# Tuning an antibody against a bacterial microcompartment protein

The target is a bacterial microcompartment domain-containing protein from Poribacteria bacterium.

Target sequence: MPIRVEIINAPTEGTIRRLCRRMRFSDQREREEILSRRWGAVALIQGQVAEIFAAADRAEKAADVVIHEIVGACPQHVVVMAIFGDTAAVQAAVQAALEEGR

Starting antibody Fv: VH: QVQLVQSGAEVKKPGSSVKVSCKASGGSIRTFKTSWVRQAPGQGLEWMGWIRPKYGYTNYAQKFQGRVIITADESSNTAYMELNSLKSEDTAVYYCAKLELPSAYTPPNSPSGAFDIWGQGTMVTVSS VL: DIVLTQTPLSLPVSLGDQASISCRSSQSIPPSNLLNTFHWYLQKPGQSPKLLIYKISNRESGVPDRFSGSGSGTDFTLKISRVEAEDLGVYFCSQIYILKSATFGAGTKLELK

Predicted starting complex, target first:
């Protein structure tokens, strides 16, 4: 099953708050980082657990982005990660996420 | 504007180690990759590896795997390259260079993805 | 691993000549690839390398417009329309894959006849 990608340019505050409600943070500073910055874009990547964790690792290596898992009722081990950053950073991160096993 | 200043020239014996420093100013080493490139006398450029401190991400060229250790100290804004088990063939000028990643702080028409700023180089001579 | 083959290795010129340096990559570089990019550097005698052209055709700040880069796929070219004394030195092509590694061509020495 291919990784599904949706890119939201200039996300609204409402979009950020709704995404934030579906994240688990290690501490309050992580949450404040997401809510306090004006993000150029947010990409959502969706796929199977093994694929998505590997894709997120590549994305973090390729660009200056912040990545959080979107938690919810996910059937059959489907995982969603949100990639926050400036527009150029998110584009590079998504390209890295979509590269197969390298 | 970022600037990279390297430690001074060193003379080493075969079998020993060298550790070259690269201090950044005008920007944080956390935000970019610091790469190490060497040049033997009369030869071309040879990439050795890089570090991105933010995620502890390092990559080494296969030729140097096991002999090179690249580290960074964010508090001193300094990257380091250590080369172990030195041989005479390791006589070279060692450069550090900045590799900018796409980020909010990168101008749209920037040279992200290239080595845009280089240190002055550190001559390491390995001789008996 | 990607291999870059530069030609020629030595390029003797007279001042005012047009110069052309070629670099061939062992792997194709799609223009849309944001992670795997191609660049040119100039190293003048006794100096560190300096970025000249990034992402195939973009001149770095302070680089005169007599320098132009072009190419696609596996074949890349740097041209100097009128060589000046300050252009002498060694030109390196480079391909940088940000997730893995960097590589350089062997260099082309631009020198006076």

The target site includes helical residues between Arg58 and Ala62 and between Ala88 and Ala96, plus loop residues Ala63, Asp64, Glu99 and Arg102. Antibody residues are marked heavy or light and numbered sequentially along each chain.

All structures and outcomes here are computed, and none has been tested experimentally. Each round mutates the baseline, the best design so far.

## Round 1

Heavy Ser103 rests against target Asp64, and light Asn33 grazes target Gln95 and Glu99. Does heavy Ser103→Tyr + light Asn33→Asp gain or lose predicted affinity?

Result: Neither, so the baseline stays. The tyrosine packs on target Ala88 and Ala92 and makes a backbone hydrogen bond with Ala89. The aspartate hydrogen-bonds to target Gln95 but sits near negative Glu99, so gains and repulsion may cancel.

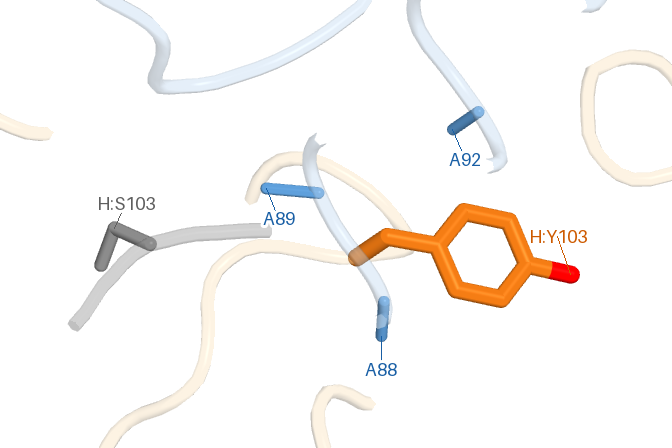
Heavy Ser103→Tyr near target Ala88, Ala89 and Ala92, with the old binder overlaid on the new pose (old side chain gray, new orange, target blue). In every panel, a dashed line is a polar contact in that particular model; only those that persist from model to model count as bonds in the text.

## Round 2

Heavy Lys33 skims target Lys61, while light Leu99 in CDR-L3 packs against target Arg58, Lys61, Ala62 and Ala96. Which is predicted to bind more tightly, heavy Lys33→Phe + light Leu99→Gly or the baseline?

Result: The baseline, which is kept. The variant has no reliable pose. Glycine removes a side chain that bridges two helical stretches, a plausible cause, though the mutations are not separated.

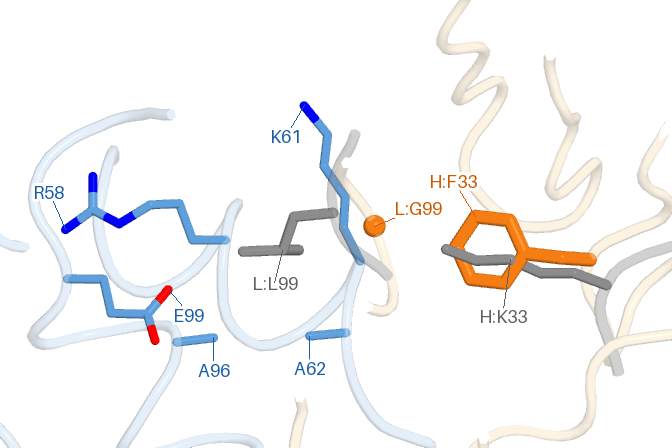
Light Leu99→Gly and heavy Lys33→Phe, with target Arg58, Lys61, Ala62 and Ala96.

## Round 3

Heavy Gly56 has no lasting target contact, and the backbone of light Ser32 hydrogen-bonds to target Gln95. Is heavy Gly56→Asp + light Ser32→Asp expected to bind better or worse?

Result: About the same, and the baseline stands. Heavy Asp56 stays clear of the target, and light Asp32 only brushes Gln95, suggesting that the lost bond is dispensable.

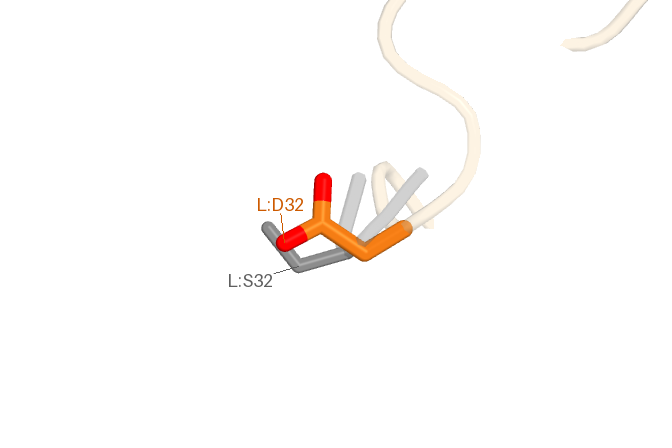
Light Ser32→Asp, with no target residue near enough to draw.

## Round 4

Heavy Tyr55 packs on target Glu60. Heavy Pro102 in CDR-H3 lies against target Ala89 and Ala92 and shares a backbone hydrogen bond with Asp64. Would heavy Tyr55→Phe + heavy Pro102→His bind less well in the model?

Result: No, it is predicted to bind better and becomes the baseline. Both positions keep their contacts. Heavy Lys33 gains a hydrogen bond to the target Lys61 backbone, and light Leu35 reaches target Glu99. Replacing rigid proline may let the loop settle, but either mutation could be responsible.

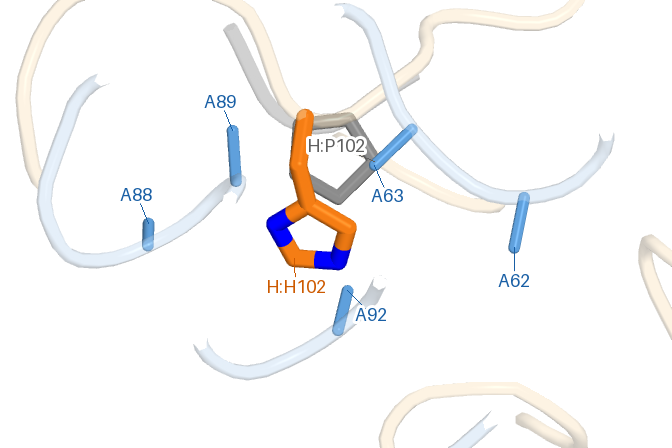
Heavy Pro102→His beside target Ala88, Ala89 and Ala92.

## Round 5

Heavy Lys54 forms a salt bridge with target Asp64, and light Leu99 still sits among target Arg58, Lys61, Ala62 and Ala96. Does heavy Lys54→Ala + light Leu99→Gln reduce predicted binding?

Result: Yes, sharply, so the baseline remains. No dependable pose emerges. Losing a charge pair and putting a polar amide against nonpolar surfaces could each contribute.

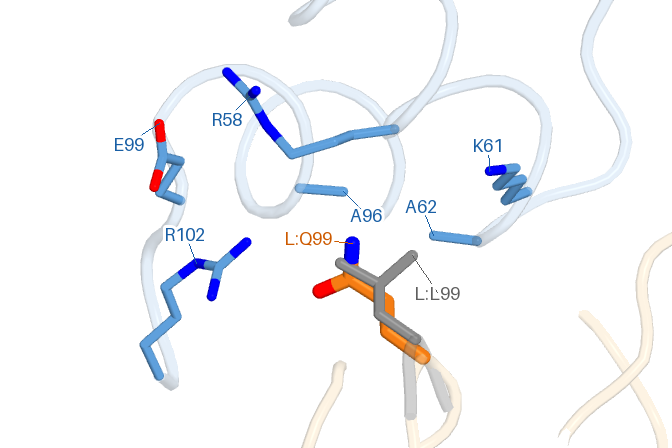
Light Leu99→Gln, with target Arg58, Lys61, Ala62 and Ala96.

## Round 6

Heavy Leu101 lightly touches target Lys61, Ala62 and Asp64. Light Tyr97 packs against and hydrogen-bonds to target Glu99 and Arg102. Does heavy Leu101→Lys + light Tyr97→Asn raise or lower predicted affinity?

Result: It lowers it, and both mutations are dropped. The lysine only grazes target Asp64, and the shorter asparagine makes no stable contact. Heavy Arg52 also loses its backbone-directed hydrogen bonds and its salt bridge, perhaps disturbed by the added positive charge.

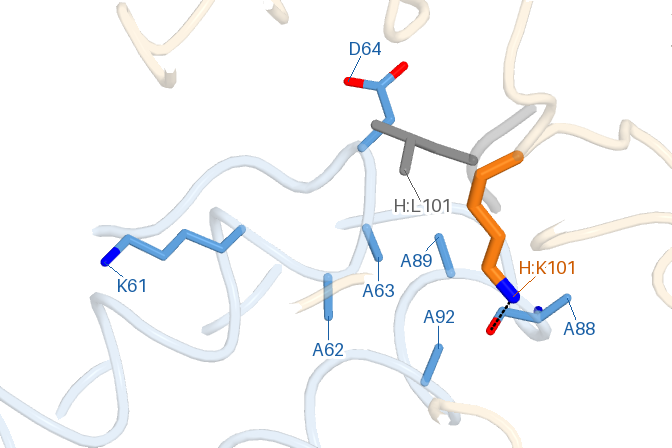
Heavy Leu101→Lys near target Lys61, Ala62, Ala63 and Asp64.

## Round 7

Heavy Arg52 in CDR-H2 hydrogen-bonds to the backbone of target Glu60 and Ala63 and pairs with Asp64. Light Leu99 occupies its patch around target Lys61. Which should bind more tightly in the model, heavy Arg52→Ser + light Leu99→Trp or the baseline?

Result: The baseline, by a wide margin, so it stays. The variant's placement is uncertain. Serine probably cannot match arginine's reach, and tryptophan may overfill the leucine's space.

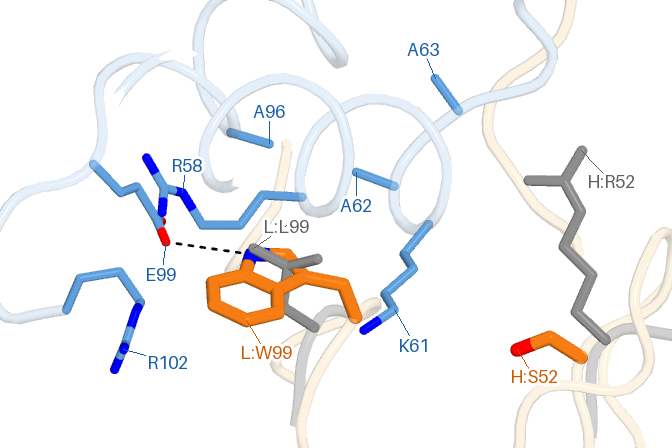
Light Leu99→Trp and heavy Arg52→Ser, with target Arg58, Lys61, Ala62 and Ala63.

## Round 8

Light Ile98 packs on target Ala62, which neighbouring light Leu99 also covers. Is light Ile98→Arg + light Leu99→Ile predicted to bind better or worse?

Result: Far worse, with no trustworthy pose, and the baseline is retained. Arginine may be unwelcome near positive target Arg58 and Lys61. Isoleucine branches closer to the backbone than leucine and may fit differently.

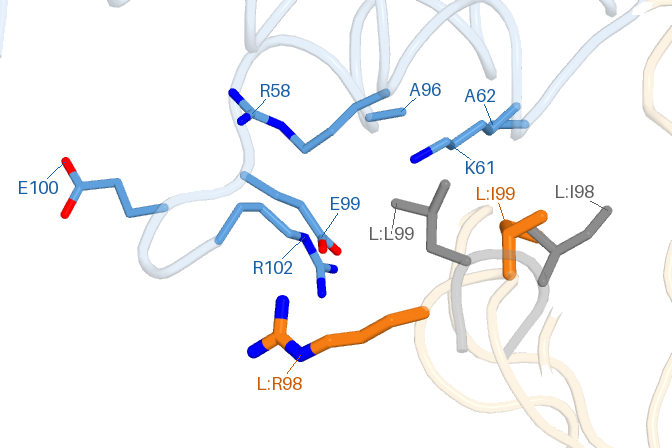
Light Leu99→Ile and light Ile98→Arg overlaid on the earlier pose, with target Arg58, Lys61, Ala62 and Ala96.

## Round 9

Heavy Phe55 rests on target Glu60, and heavy Thr106 has no regular contact. Light Leu34 in CDR-L1 packs on target Gln91, Ala92 and Gln95, and its backbone bonds to Gln95. Would heavy Phe55→Met + heavy Thr106→Ile + light Leu34→Gln be expected to bind less well?

Result: Yes, so the baseline holds. Methionine still meets target Glu60, and isoleucine stays off the target. Glutamine keeps the backbone bond but loses the packing, which may outweigh new hydrogen bonds from heavy Ser103 and Ala104.

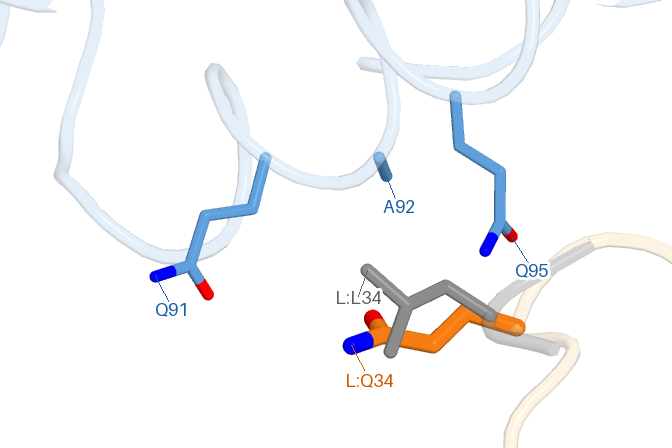
Light Leu34→Gln beside target Gln91, Ala92 and Gln95.

## Round 10

Heavy Lys33 hydrogen-bonds to the target Lys61 backbone. Heavy His102 covers target Ala89 and Ala92 and has a backbone bond with Asp64. Does heavy Lys33→Phe + heavy His102→Tyr weaken modelled binding?

Result: No, it strengthens it, giving a new baseline. Tyrosine keeps those contacts and adds target Ala88, plausibly because its larger ring covers more methyl groups. Phenylalanine only skims target Lys61, whose backbone now bonds to heavy Arg52, while that arginine's salt bridge disappears. Heavy Phe33 is tolerated here, which points toward light Gly99 as the problem in round 2.

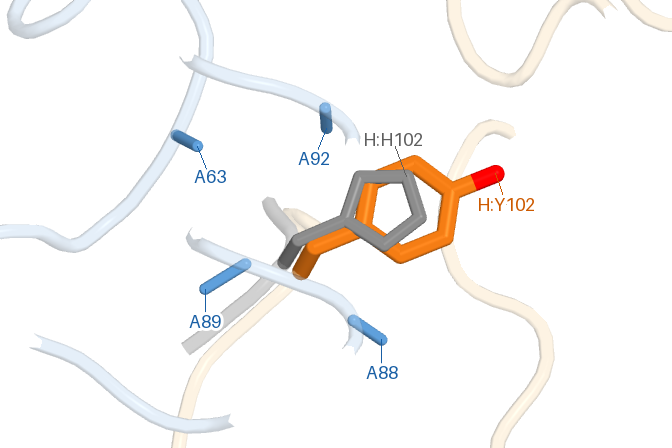
Heavy His102→Tyr with target Ala88, Ala89 and Ala92.

## Round 11

Heavy Phe33 grazes target Lys61, heavy Phe55 packs on target Glu60, and light Leu35 lies on target Ala92, Gln95 and Ala96. Does heavy Phe33→Leu + heavy Phe55→Gly + light Leu35→Tyr gain or lose predicted affinity?

Result: Neither, and the baseline is unchanged. The two heavy positions give up most of their contact, while the tyrosine trades target Ala92 for Glu99. Heavy Arg52 regains its salt bridge, which may compensate.

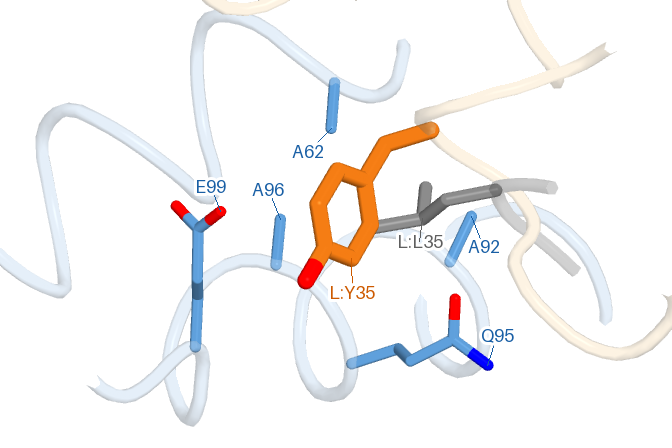
Light Leu35→Tyr with target Ala92, Gln95, Ala96 and Glu99.

## Round 12

Heavy Leu101 just reaches target Ala62, and light Leu34 packs on target Gln91, Ala92 and Gln95. Which has the tighter predicted binding, heavy Leu101→Ile + light Leu34→Ile or the baseline?

Result: The baseline, which carries on. Heavy Ile101 packs on target Ala63. Light Ile34 keeps its backbone bond to target Gln95 but stops packing against it, and light Asn33 replaces Ser32 as a partner of that glutamine. Leucine's shape may matter at either position, though these small shifts do not clearly explain the loss.

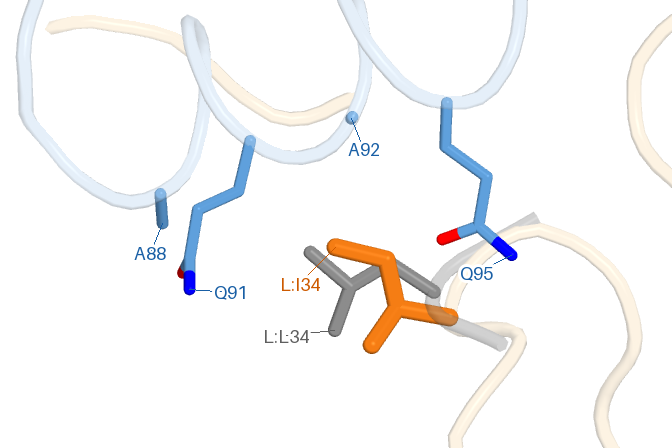
Light Leu34→Ile beside target Gln91, Ala92 and Gln95.

## Round 13

Heavy Tyr102 covers target Ala88, Ala89 and Ala92 and has a backbone bond with Asp64. Heavy Thr106 makes no persistent contact, and light Tyr97 packs on and hydrogen-bonds to target Glu99. Should heavy Tyr102→Met + heavy Thr106→Ser + light Tyr97→His bind better or worse in the model?

Result: Better, and it becomes the baseline. Methionine moves both its packing and its backbone bond to target Ala62. Heavy Ala104 now packs on target Ala88 and Gln91, with a backbone bond to Ala88. Serine stays off the target, and histidine only brushes Glu99. A reseated CDR-H3 may explain the gain, but no single mutation can be credited.

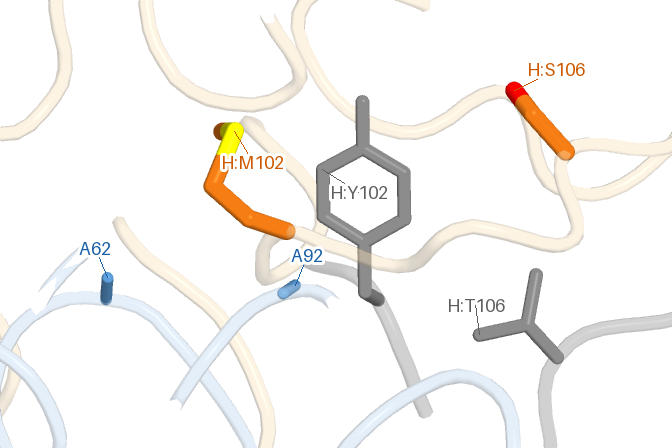
Heavy Tyr102→Met and heavy Thr106→Ser near target Ala62 and Ala92, with the old binder overlaid on the new pose.

## Round 14

Heavy Leu101 now packs on target Ala63 and Asp64, and light Leu99 on target Arg58, Lys61 and Glu99. Would heavy Leu101→Ile + light Leu99→Ile be predicted to bind less well?

Result: Yes, much less well, so the baseline stays. Heavy Ile101 loses target Ala63, and light Ile99 exchanges target Glu99 for Ala62. Heavy Met102 returns to target Asp64 and Ala92, and heavy Ala104 loses its backbone bond. The changed branching may undo the loop's new seating.

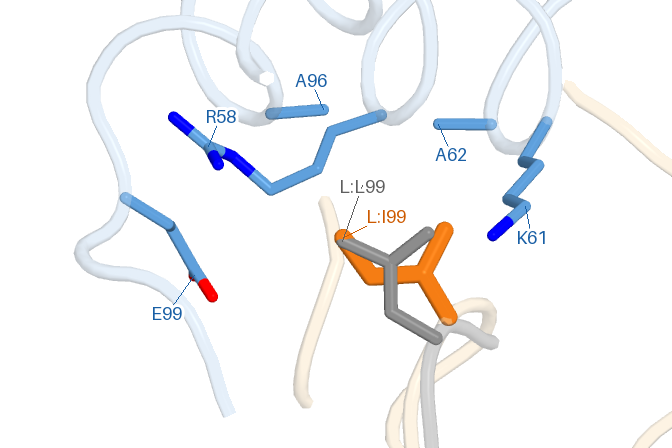
Light Leu99→Ile with target Arg58, Lys61, Ala62 and Glu99.

## What the predictions favor

The best design comes from round 13. It carries heavy Lys33→Phe + Tyr55→Phe + Pro102→Met + Thr106→Ser and light Tyr97→His. It has a confidently modelled interface and is predicted to bind far better than the start.

Final sequence: VH: QVQLVQSGAEVKKPGSSVKVSCKASGGSIRTFFTSWVRQAPGQGLEWMGWIRPKFGYTNYAQKFQGRVIITADESSNTAYMELNSLKSEDTAVYYCAKLELMSAYSPPNSPSGAFDIWGQGTMVTVSS VL: DIVLTQTPLSLPVSLGDQASISCRSSQSIPPSNLLNTFHWYLQKPGQSPKLLIYKISNRESGVPDRFSGSGSGTDFTLKISRVEAEDLGVYFCSQIHILKSATFGAGTKLELK

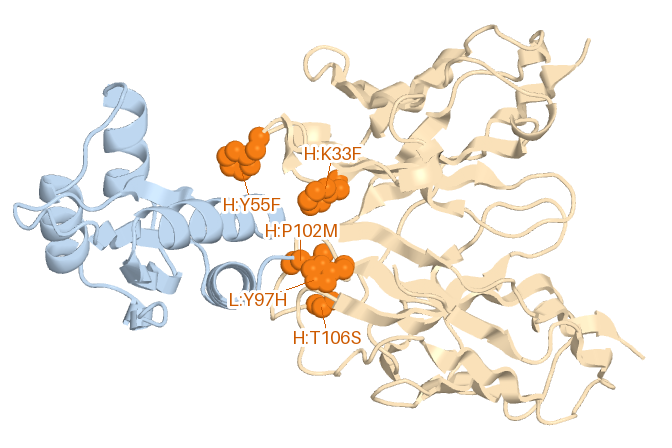
The final complex, with the target pale blue, the binder pale orange and side chains that differ from the start as orange spheres.

The predictions favor nonpolar side chains against the target's alanines and the stems of its longer residues. Keep leucine at light 99, against target Arg58 and Lys61, and at light 34, against target Gln91, Ala92 and Gln95. Keep it also at heavy 101, against target Ala63 and Asp64. Every variant replacing one of these fares worse, even with isoleucine, although each carries other mutations too.

Backbone hydrogen bonds complete the interface. The models favor a long donor, arginine, at heavy 52 for the backbone of target Glu60, Lys61 and Ala63. Heavy 102 accepts several sizeable uncharged side chains, with methionine in the best combination, while small heavy Ala104 sits against target Ala88.

Avoid adding positive charge at heavy 101 or light 98, and avoid tiny, polar, bulky or beta-branched replacements for light Leu99. Added aspartates at light 32, light 33 or heavy 56 bring no predicted benefit in the combinations tried.